# Substitutions in a nanobody against a PqqD family chaperone

The target is a lasso peptide biosynthesis PqqD family chaperone from Gammaproteobacteria.

Target sequence: MLNINKTIKRTEGIVEVVIDGELVMMSIENGAYYGLDTVASRVWELIEKPQTIKAICEQLLEEFDVTKEQCLEDIFTFLNSMDEQKVIDIVN

Starting nanobody: QVQLVESGGGVVQPGRSLRLSCAASGSNSSDFIMGWYRQAPGKQRELVASIFHDGSIRNYADSVKGRFTISRDNSKNTMYLQMNSLKPEDTAVYYCYAFETDDDDDLWEFGPLYWGQGTQVTVSS

Modelled complex:
Amino acid sequence: MLNINKTIKRTEGIVEVVIDGELVMMSIENGAYYGLDTVASRVWELIEKPQTIKAICEQLLEEFDVTKEQCLEDIFTFLNSMDEQKVIDIVN
Amino acid sequence: QVQLVESGGGVVQPGRSLRLSCAASGSNSSDFIMGWYRQAPGKQRELVASIFHDGSIRNYADSVKGRFTISRDNSKNTMYLQMNSLKPEDTAVYYCYAFETDDDDDLWEFGPLYWGQGTQVTVSS
């Protein structure tokens, strides 16, 4: 179960390209591509180094006009999906 | 099941040219974004070039701009990489890749990535 104290890091081997202004990630190991919207792309940038979910949400609240509750709900949903797709590792 | 087969690799001297081909089978490649990545021994994978399904948008890594040209012939389900003015640092296994994007807007989208077995390019004096 994810919580705000968990640390998120990028899985190794993910390759990135920006295509028509949109970030696309690819994993040979996973056999998959991943297209990210603006918020997801920002989350990906924030975890260039490992970050807690709390730190990610705090930064997103400064940049986007959302409530804390909406931010956490969306982040948990997104990060669970990324974890299921093996593009992030949950540390701690 | 989509399959990609690369060809055209070889050993060449610096300053020479090669043309790589990537033939797709098992689906209509005109629905795919396609491209090339390369990996040299002990190095991370590097995206080299990509091309939109209709050829309208083409992207290149800074390291190959002006020297490499990506193209496609959708009637033959084949993509090409023309590599001019080859340098020793271009030595790598070159892989083509392909994926088909979906118009559904969720938080993020994902799907299968296809790639070939690779073709070796060696640039050596």

Residues are numbered sequentially along each chain, not by an antibody scheme. All structures are models, and all binding effects are predicted from them rather than measured.

The starting binder lays CDR3 along a target strand, with Glu109, Gly111 and Leu113 forming backbone hydrogen bonds to target Gly35, Tyr33 and Gly31, respectively. Binder Trp108 lodges between that strand and the helix carrying target Phe78, Ser81 and Met82, while binder Phe99 covers target Val24, Met26 and Tyr33. CDR1 and CDR2 meet target Ile19, and framework Arg45 forms a salt bridge with target Glu29.

Each trial alters the template, meaning the best design so far. Substitutions carry forward only when the variant improves on it.

Trial 1. With Leu107Phe + Phe110Tyr + Gly111Tyr, the binder is predicted to fall far short of the template. In the template, binder Phe110 rests against target Tyr34 and Gln85, and binder Gly111 pairs with the backbone of target Tyr33. The variant cannot be placed reliably. A ring replacing glycine may crowd the paired strands, though no substitution is tested alone.

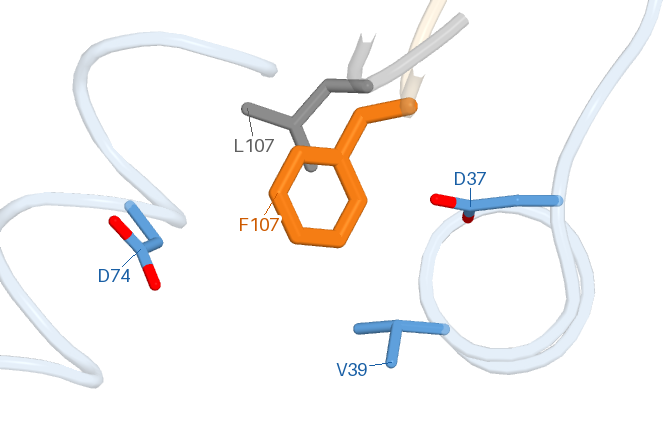
Leu107Phe beside target Asp37, Val39 and Asp74, with the old side chain gray, the new one orange and target residues blue. Here and below, any dashes link polar atoms that lie close in one sampled model; the text follows the consensus of the predictions, so the two can differ.

Trial 2. The binder bearing Ile33Val + Phe99Asp is predicted to hold the target far less well than the template, and its pose is uncertain. Valine only trims the side chain touching target Ile19. The likelier problem is aspartate, which brings a charge to the greasy patch of target Val24, Met26 and Tyr33.

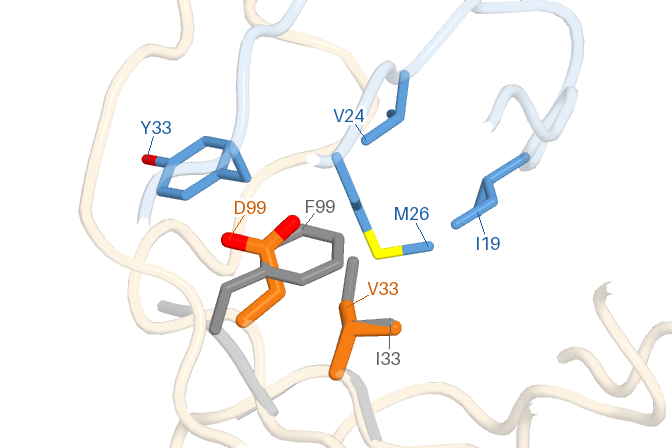
Phe99Asp and Ile33Val, overlaid on the template's pose, with target Ile19, Val24, Met26 and Tyr33.

Trial 3. Relative to the template, Ser50Thr + Phe99Asp + Gly111Ser seems to strongly disfavor complex formation in the model. No dependable pose emerges. Binder Ser50 only grazes target Ile19 in the template, so suspicion falls more on the lost phenylalanine ring and the replaced glycine.

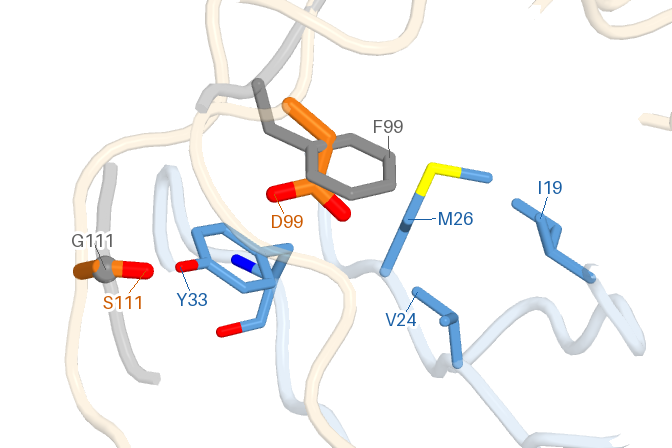
Gly111Ser and Phe99Asp, overlaid on the template's pose, with target Ile19, Val24, Met26 and Tyr33.

Trial 4. Leu107Arg + Gly111Ile is computed to make the binder much less sticky toward the target. Binder Leu107 has only glancing contacts to lose, and the variant's placement is unresolved. Isoleucine branches close to the backbone and could obstruct the pairing with target Tyr33, although the arginine may also contribute.

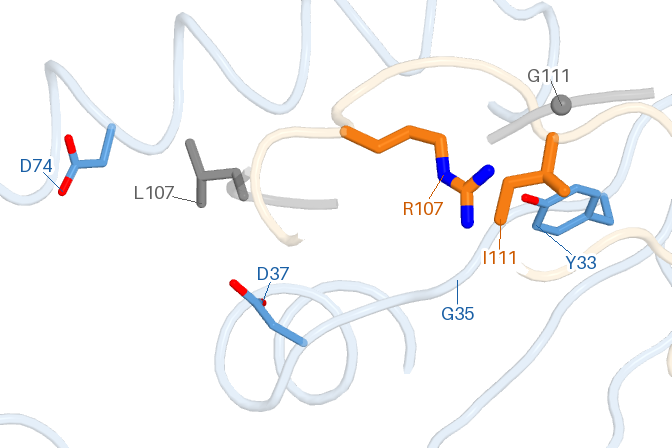
Gly111Ile and Leu107Arg, overlaid on the template's pose, with target Tyr33, Gly35, Asp37 and Asp74.

Trial 5. The Thr101Asp + Glu109His variant's predicted binding far outperforms the template's. Binder His109 keeps the backbone bond to target Gly35, adds packing against target Tyr33 and hydrogen-bonds to target Glu22. Binder Asp101 gives up threonine's contact with that tyrosine and sits near the like-charged glutamate. Histidine therefore looks the more helpful change, but the two are not separated. Both enter the template.

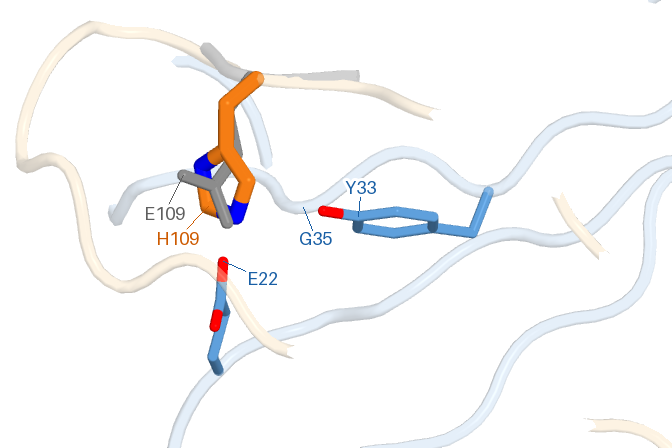
Glu109His with target Glu22, Tyr33 and Gly35.

Trial 6. With Phe99Met + Trp108Ala + Leu113Ile, the binder is predicted to underperform the new template badly, and no trustworthy complex results. Binder Trp108 spans the pocket lined by target Tyr34, Leu36, Phe78 and Met82 and hydrogen-bonds to target Ser81. Alanine can do neither, which is plausibly the largest of the losses.

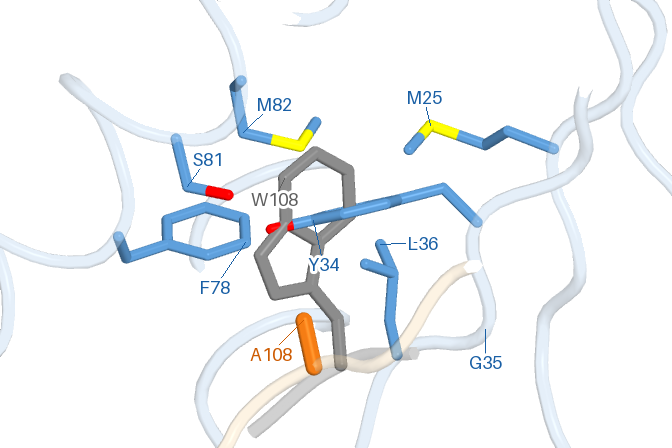
Trp108Ala with target Tyr34, Leu36, Phe78, Ser81 and Met82.

Trial 7. The binder bearing Leu107Ser + His109Ser + Pro112Phe is expected to stick far worse than the template. Binder Leu107, now settled against target Val39, Ala40 and Phe78, loses that packing as serine. Binder Ser109 forfeits target Glu22 and Tyr33, while position 112 stays peripheral. Both serines retain their backbone bonds, suggesting that pairing needs support from side chains.

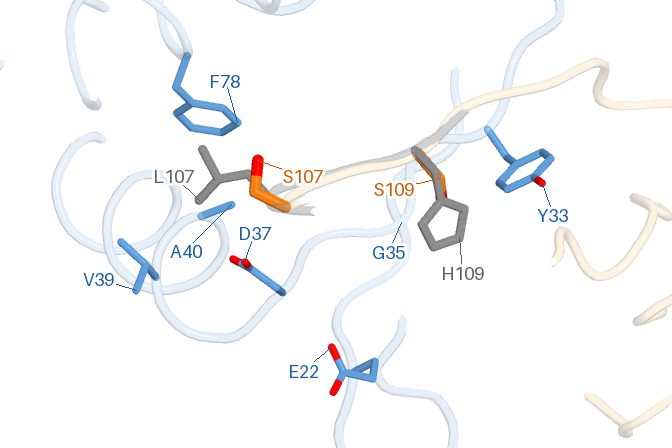
Leu107Ser and His109Ser with target Glu22, Tyr33, Val39, Ala40 and Phe78.

Trial 8. Relative to the template, Leu107Ser + Trp108Pro is predicted to disfavor complex formation. Binder Ser107 loses the backbone bond to target Asp37, and Pro108 keeps only target Phe78 from tryptophan's pocket. A new hydrogen bond from binder Asn59 to the backbone of target Val18 apparently cannot compensate.

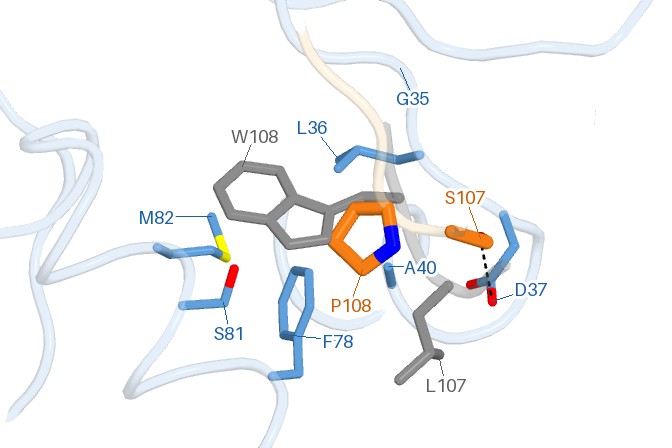
Trp108Pro and Leu107Ser with target Leu36, Asp37, Phe78, Ser81 and Met82.

Trial 9. Tyr97Asp + Gly111Arg renders the modelled binder far less sticky toward the target. Without a reliable pose, only the old contacts offer clues. Aspartate removes a ring from nonpolar target Met26, and arginine adds bulk where the binder's backbone meets target Tyr33. Either could be responsible.

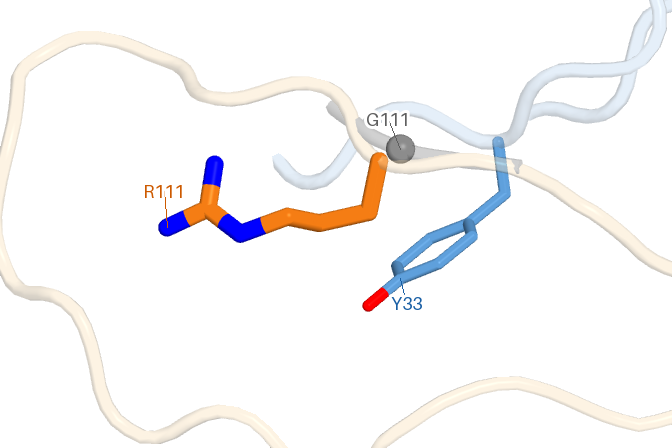
Gly111Arg with target Tyr33.

Trial 10. The Ile57Tyr + Gly111Tyr variant's computed binding falls far below the template's, and its position on the target is unclear. Binder Ile57 normally leans on target Asp20, so its replacement may matter. However, every variant lacking binder Gly111 has failed to settle, which suggests little room for a side chain there.

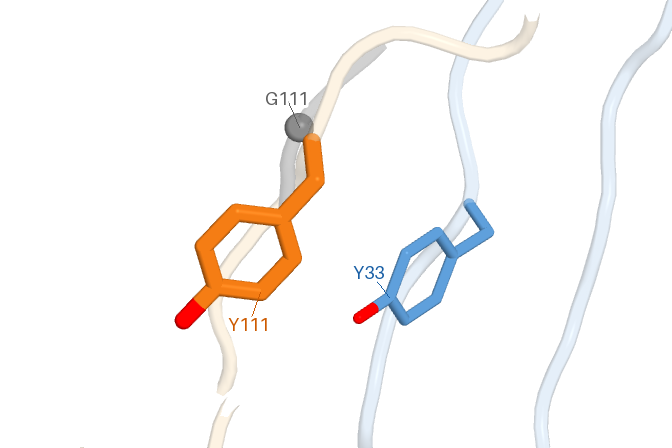
Gly111Tyr with target Tyr33.

Trial 11. With Asn59Asp + Leu113Ile, the binder is predicted to underperform the template. Binder Ile113 preserves the backbone bond to target Gly31 and the packing against target Met26 and Ala32, and even reaches target Tyr33. Binder residue 59 skims target Val18 and Ile19 in either form. The contacts do not explain the decline.

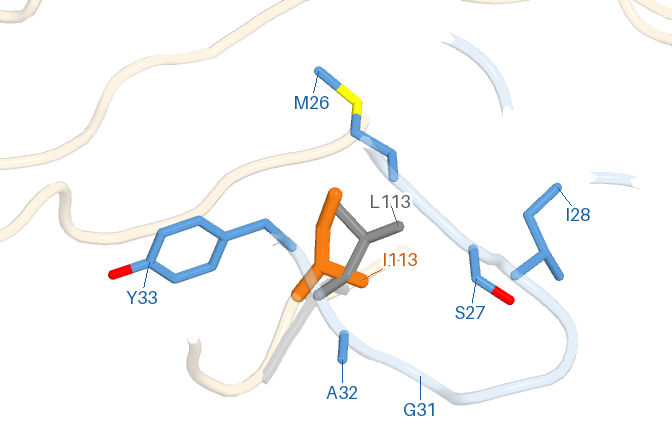
Leu113Ile with target Met26, Gly31, Ala32 and Tyr33.

Trial 12. The binder bearing Tyr97Phe + Asp106Tyr + Phe110Met is predicted to stick better than the template. Binder Phe97 touches target Val17 as well as Met26, Met110 stays against target Tyr34 and Gln85, and Tyr106 removes a negative charge near target Asp37. Elsewhere, binder Gln44, Asn59 and Leu107 gain hydrogen bonds, while Leu107 and Trp108 shed some packing. A better nonpolar fit and less repulsion may both help. All three substitutions carry forward.

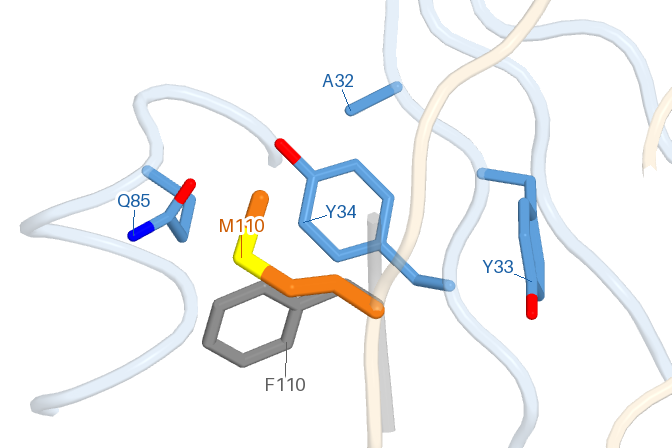
Phe110Met with target Ala32, Tyr33, Tyr34 and Gln85.

Trial 13. Relative to the updated template, Leu107Glu + His109Ser seems to weigh heavily against complex formation in the model. Binder Glu107 loses leucine's backbone bonding to target Asp37 and its contact with target Thr77, while Ser109 no longer covers target Tyr33. Lost packing and an acid placed near an acid are both plausible costs.

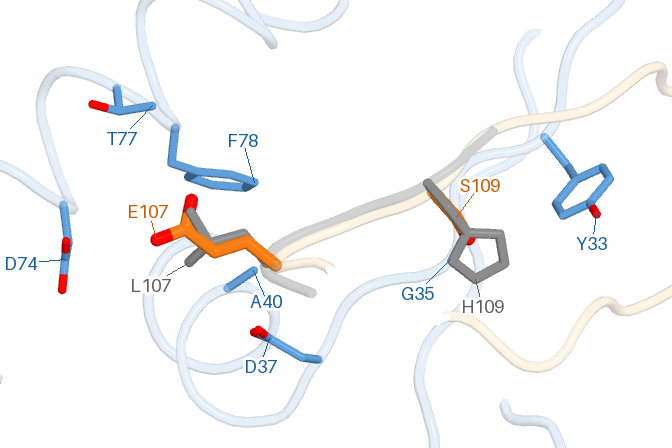
Leu107Glu and His109Ser with target Tyr33, Gly35, Asp37, Asp74 and Thr77.

Trial 14. Ile33Val + Trp108Tyr is predicted to make the binder stickier toward the target. Binder Val33 still touches target Ile19. Binder Tyr108 occupies the pocket and recovers the contact with target Leu36 and the hydrogen bond to target Ser81, which tryptophan makes in earlier designs but lacks in this template. Tyrosine may suit the current loop better, though valine's share is unknown. Both join the template.

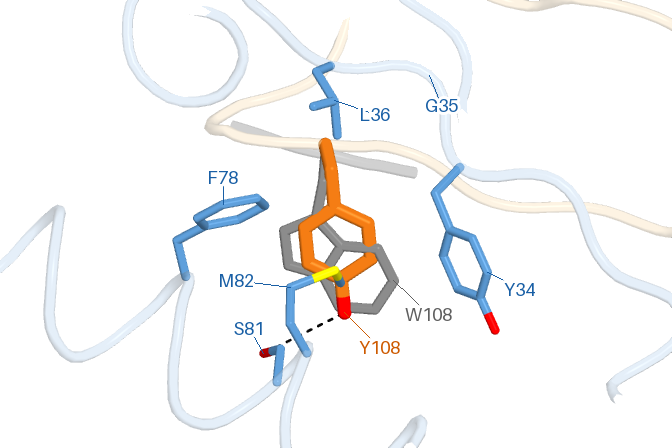
Trp108Tyr with target Tyr34, Leu36, Phe78, Ser81 and Met82.

Trial 15. The Asp103Tyr + Pro112Leu + Leu113Gln variant's predicted binding trails the template's by a wide margin, with no credible pose. In the template, binder Asp103 and Pro112 hardly meet the target, whereas Leu113 nestles among target Met26, Ile28 and Ala32. A polar amide probably suits that patch poorly, and losing proline may loosen the loop.

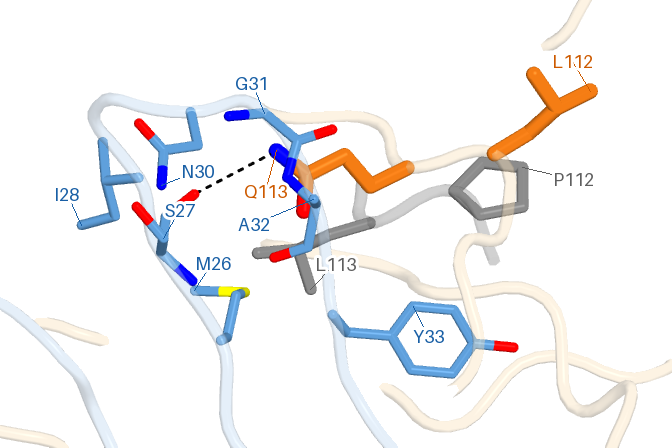
Leu113Gln and Pro112Leu with target Met26, Ile28, Gly31, Ala32 and Tyr33.

Trial 16. With Pro112Tyr + Leu113Glu, the binder is computed to perform far worse than the template and cannot be positioned with confidence. Burying glutamate against target Met26 and Ile28 would likely be costly. The proline changes here too, so the two effects remain entangled.

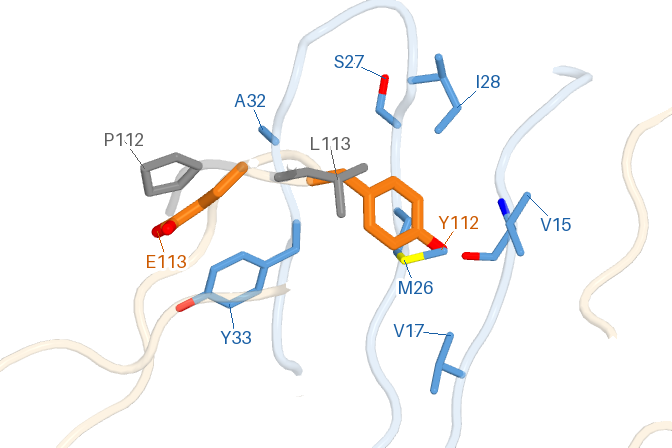
Leu113Glu and Pro112Tyr, overlaid on the template's pose, with target Met26, Ile28, Ala32 and Tyr33.

Trial 17. The binder bearing Phe99Met + Tyr108Pro is expected to grip the target far more weakly than the template. Binder Met99 retains phenylalanine's partners and adds target Val17 and Ile19. Binder Pro108 loses target Tyr34, Phe78, Ser81 and Met82, and some framework contacts also disappear. The vacated pocket seems the main cost, consistent with the other small residues tried there.

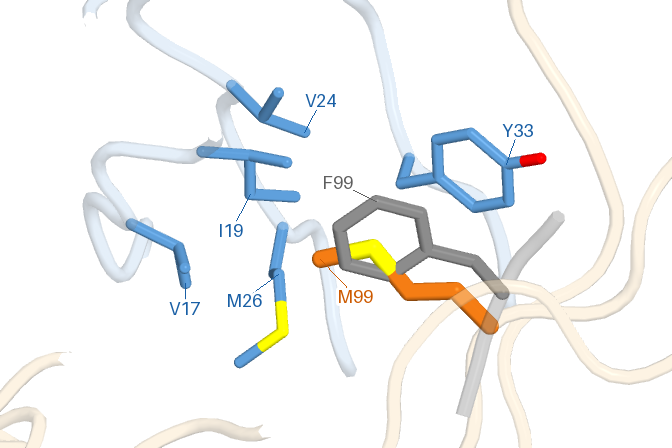
Phe99Met with target Val17, Ile19, Val24, Met26 and Tyr33.

Trial 18. Relative to the template, Phe97Met + Pro112Ser is predicted to sharply disfavor complex formation. Binder Met97 keeps target Met26 but loses Val17, and Ser112 remains marginal. Binder Tyr37 changes partners, while Gln44 and Arg45 lose hydrogen bonds to target Glu12 and Gly13. The ring, the proline or both may help seat the binder as a whole.

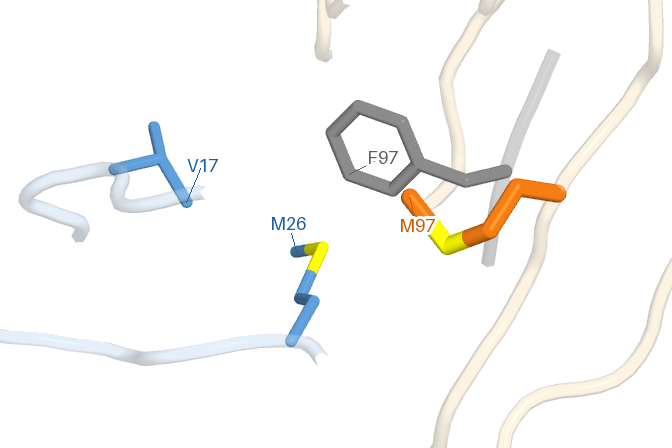
Phe97Met with target Val17 and Met26.

The best design overall comes from trial 14 and carries Ile33Val + Tyr97Phe + Thr101Asp + Asp106Tyr + Trp108Tyr + Glu109His + Phe110Met. Its interface is modelled with confidence, and its predicted binding is far better than the starting design's.

Final sequence: QVQLVESGGGVVQPGRSLRLSCAASGSNSSDFVMGWYRQAPGKQRELVASIFHDGSIRNYADSVKGRFTISRDNSKNTMYLQMNSLKPEDTAVYYCFAFEDDDDDYLYHMGPLYWGQGTQVTVSS

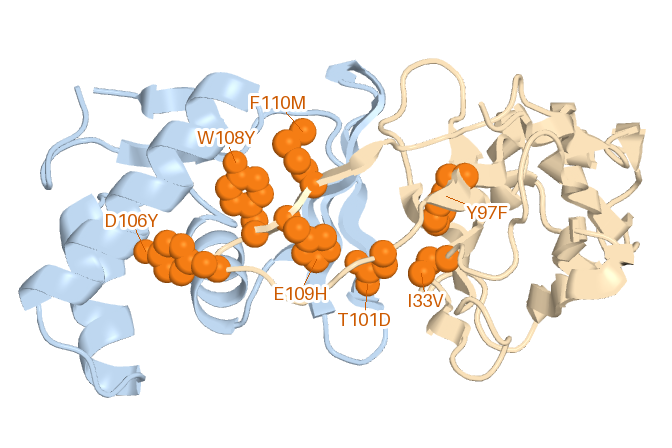
The whole final complex, with the target pale blue, the binder pale orange and side chains that differ from the start as orange spheres.

Against this target, the predictions favor a CDR3 whose backbone at 107, 109, 111 and 113 pairs with target Asp37, Gly35, Tyr33 and Gly31. Along that stretch, they prefer leucine at 107 against the target helix, histidine at 109 over target Tyr33, glycine at 111, proline at 112 and leucine at 113. At binder position 108, they favor an aromatic side chain that fills the pocket and can hydrogen-bond to target Ser81.

The best-predicted design also covers the nonpolar surface around target Met26 with rings at binder positions 97 and 99. Its Tyr106 hydrogen-bonds to target Asp74, its Met110 rests on target Tyr34, and its framework holds target Ile28 and Glu29.

The predictions disfavor variants with any side chain at binder position 111, small residues at 108, serine at 107 or 109, acids at 97, 99 or 107, or polar residues at 113. Because every trial combines substitutions, these preferences are inferences, firmest where several variants agree.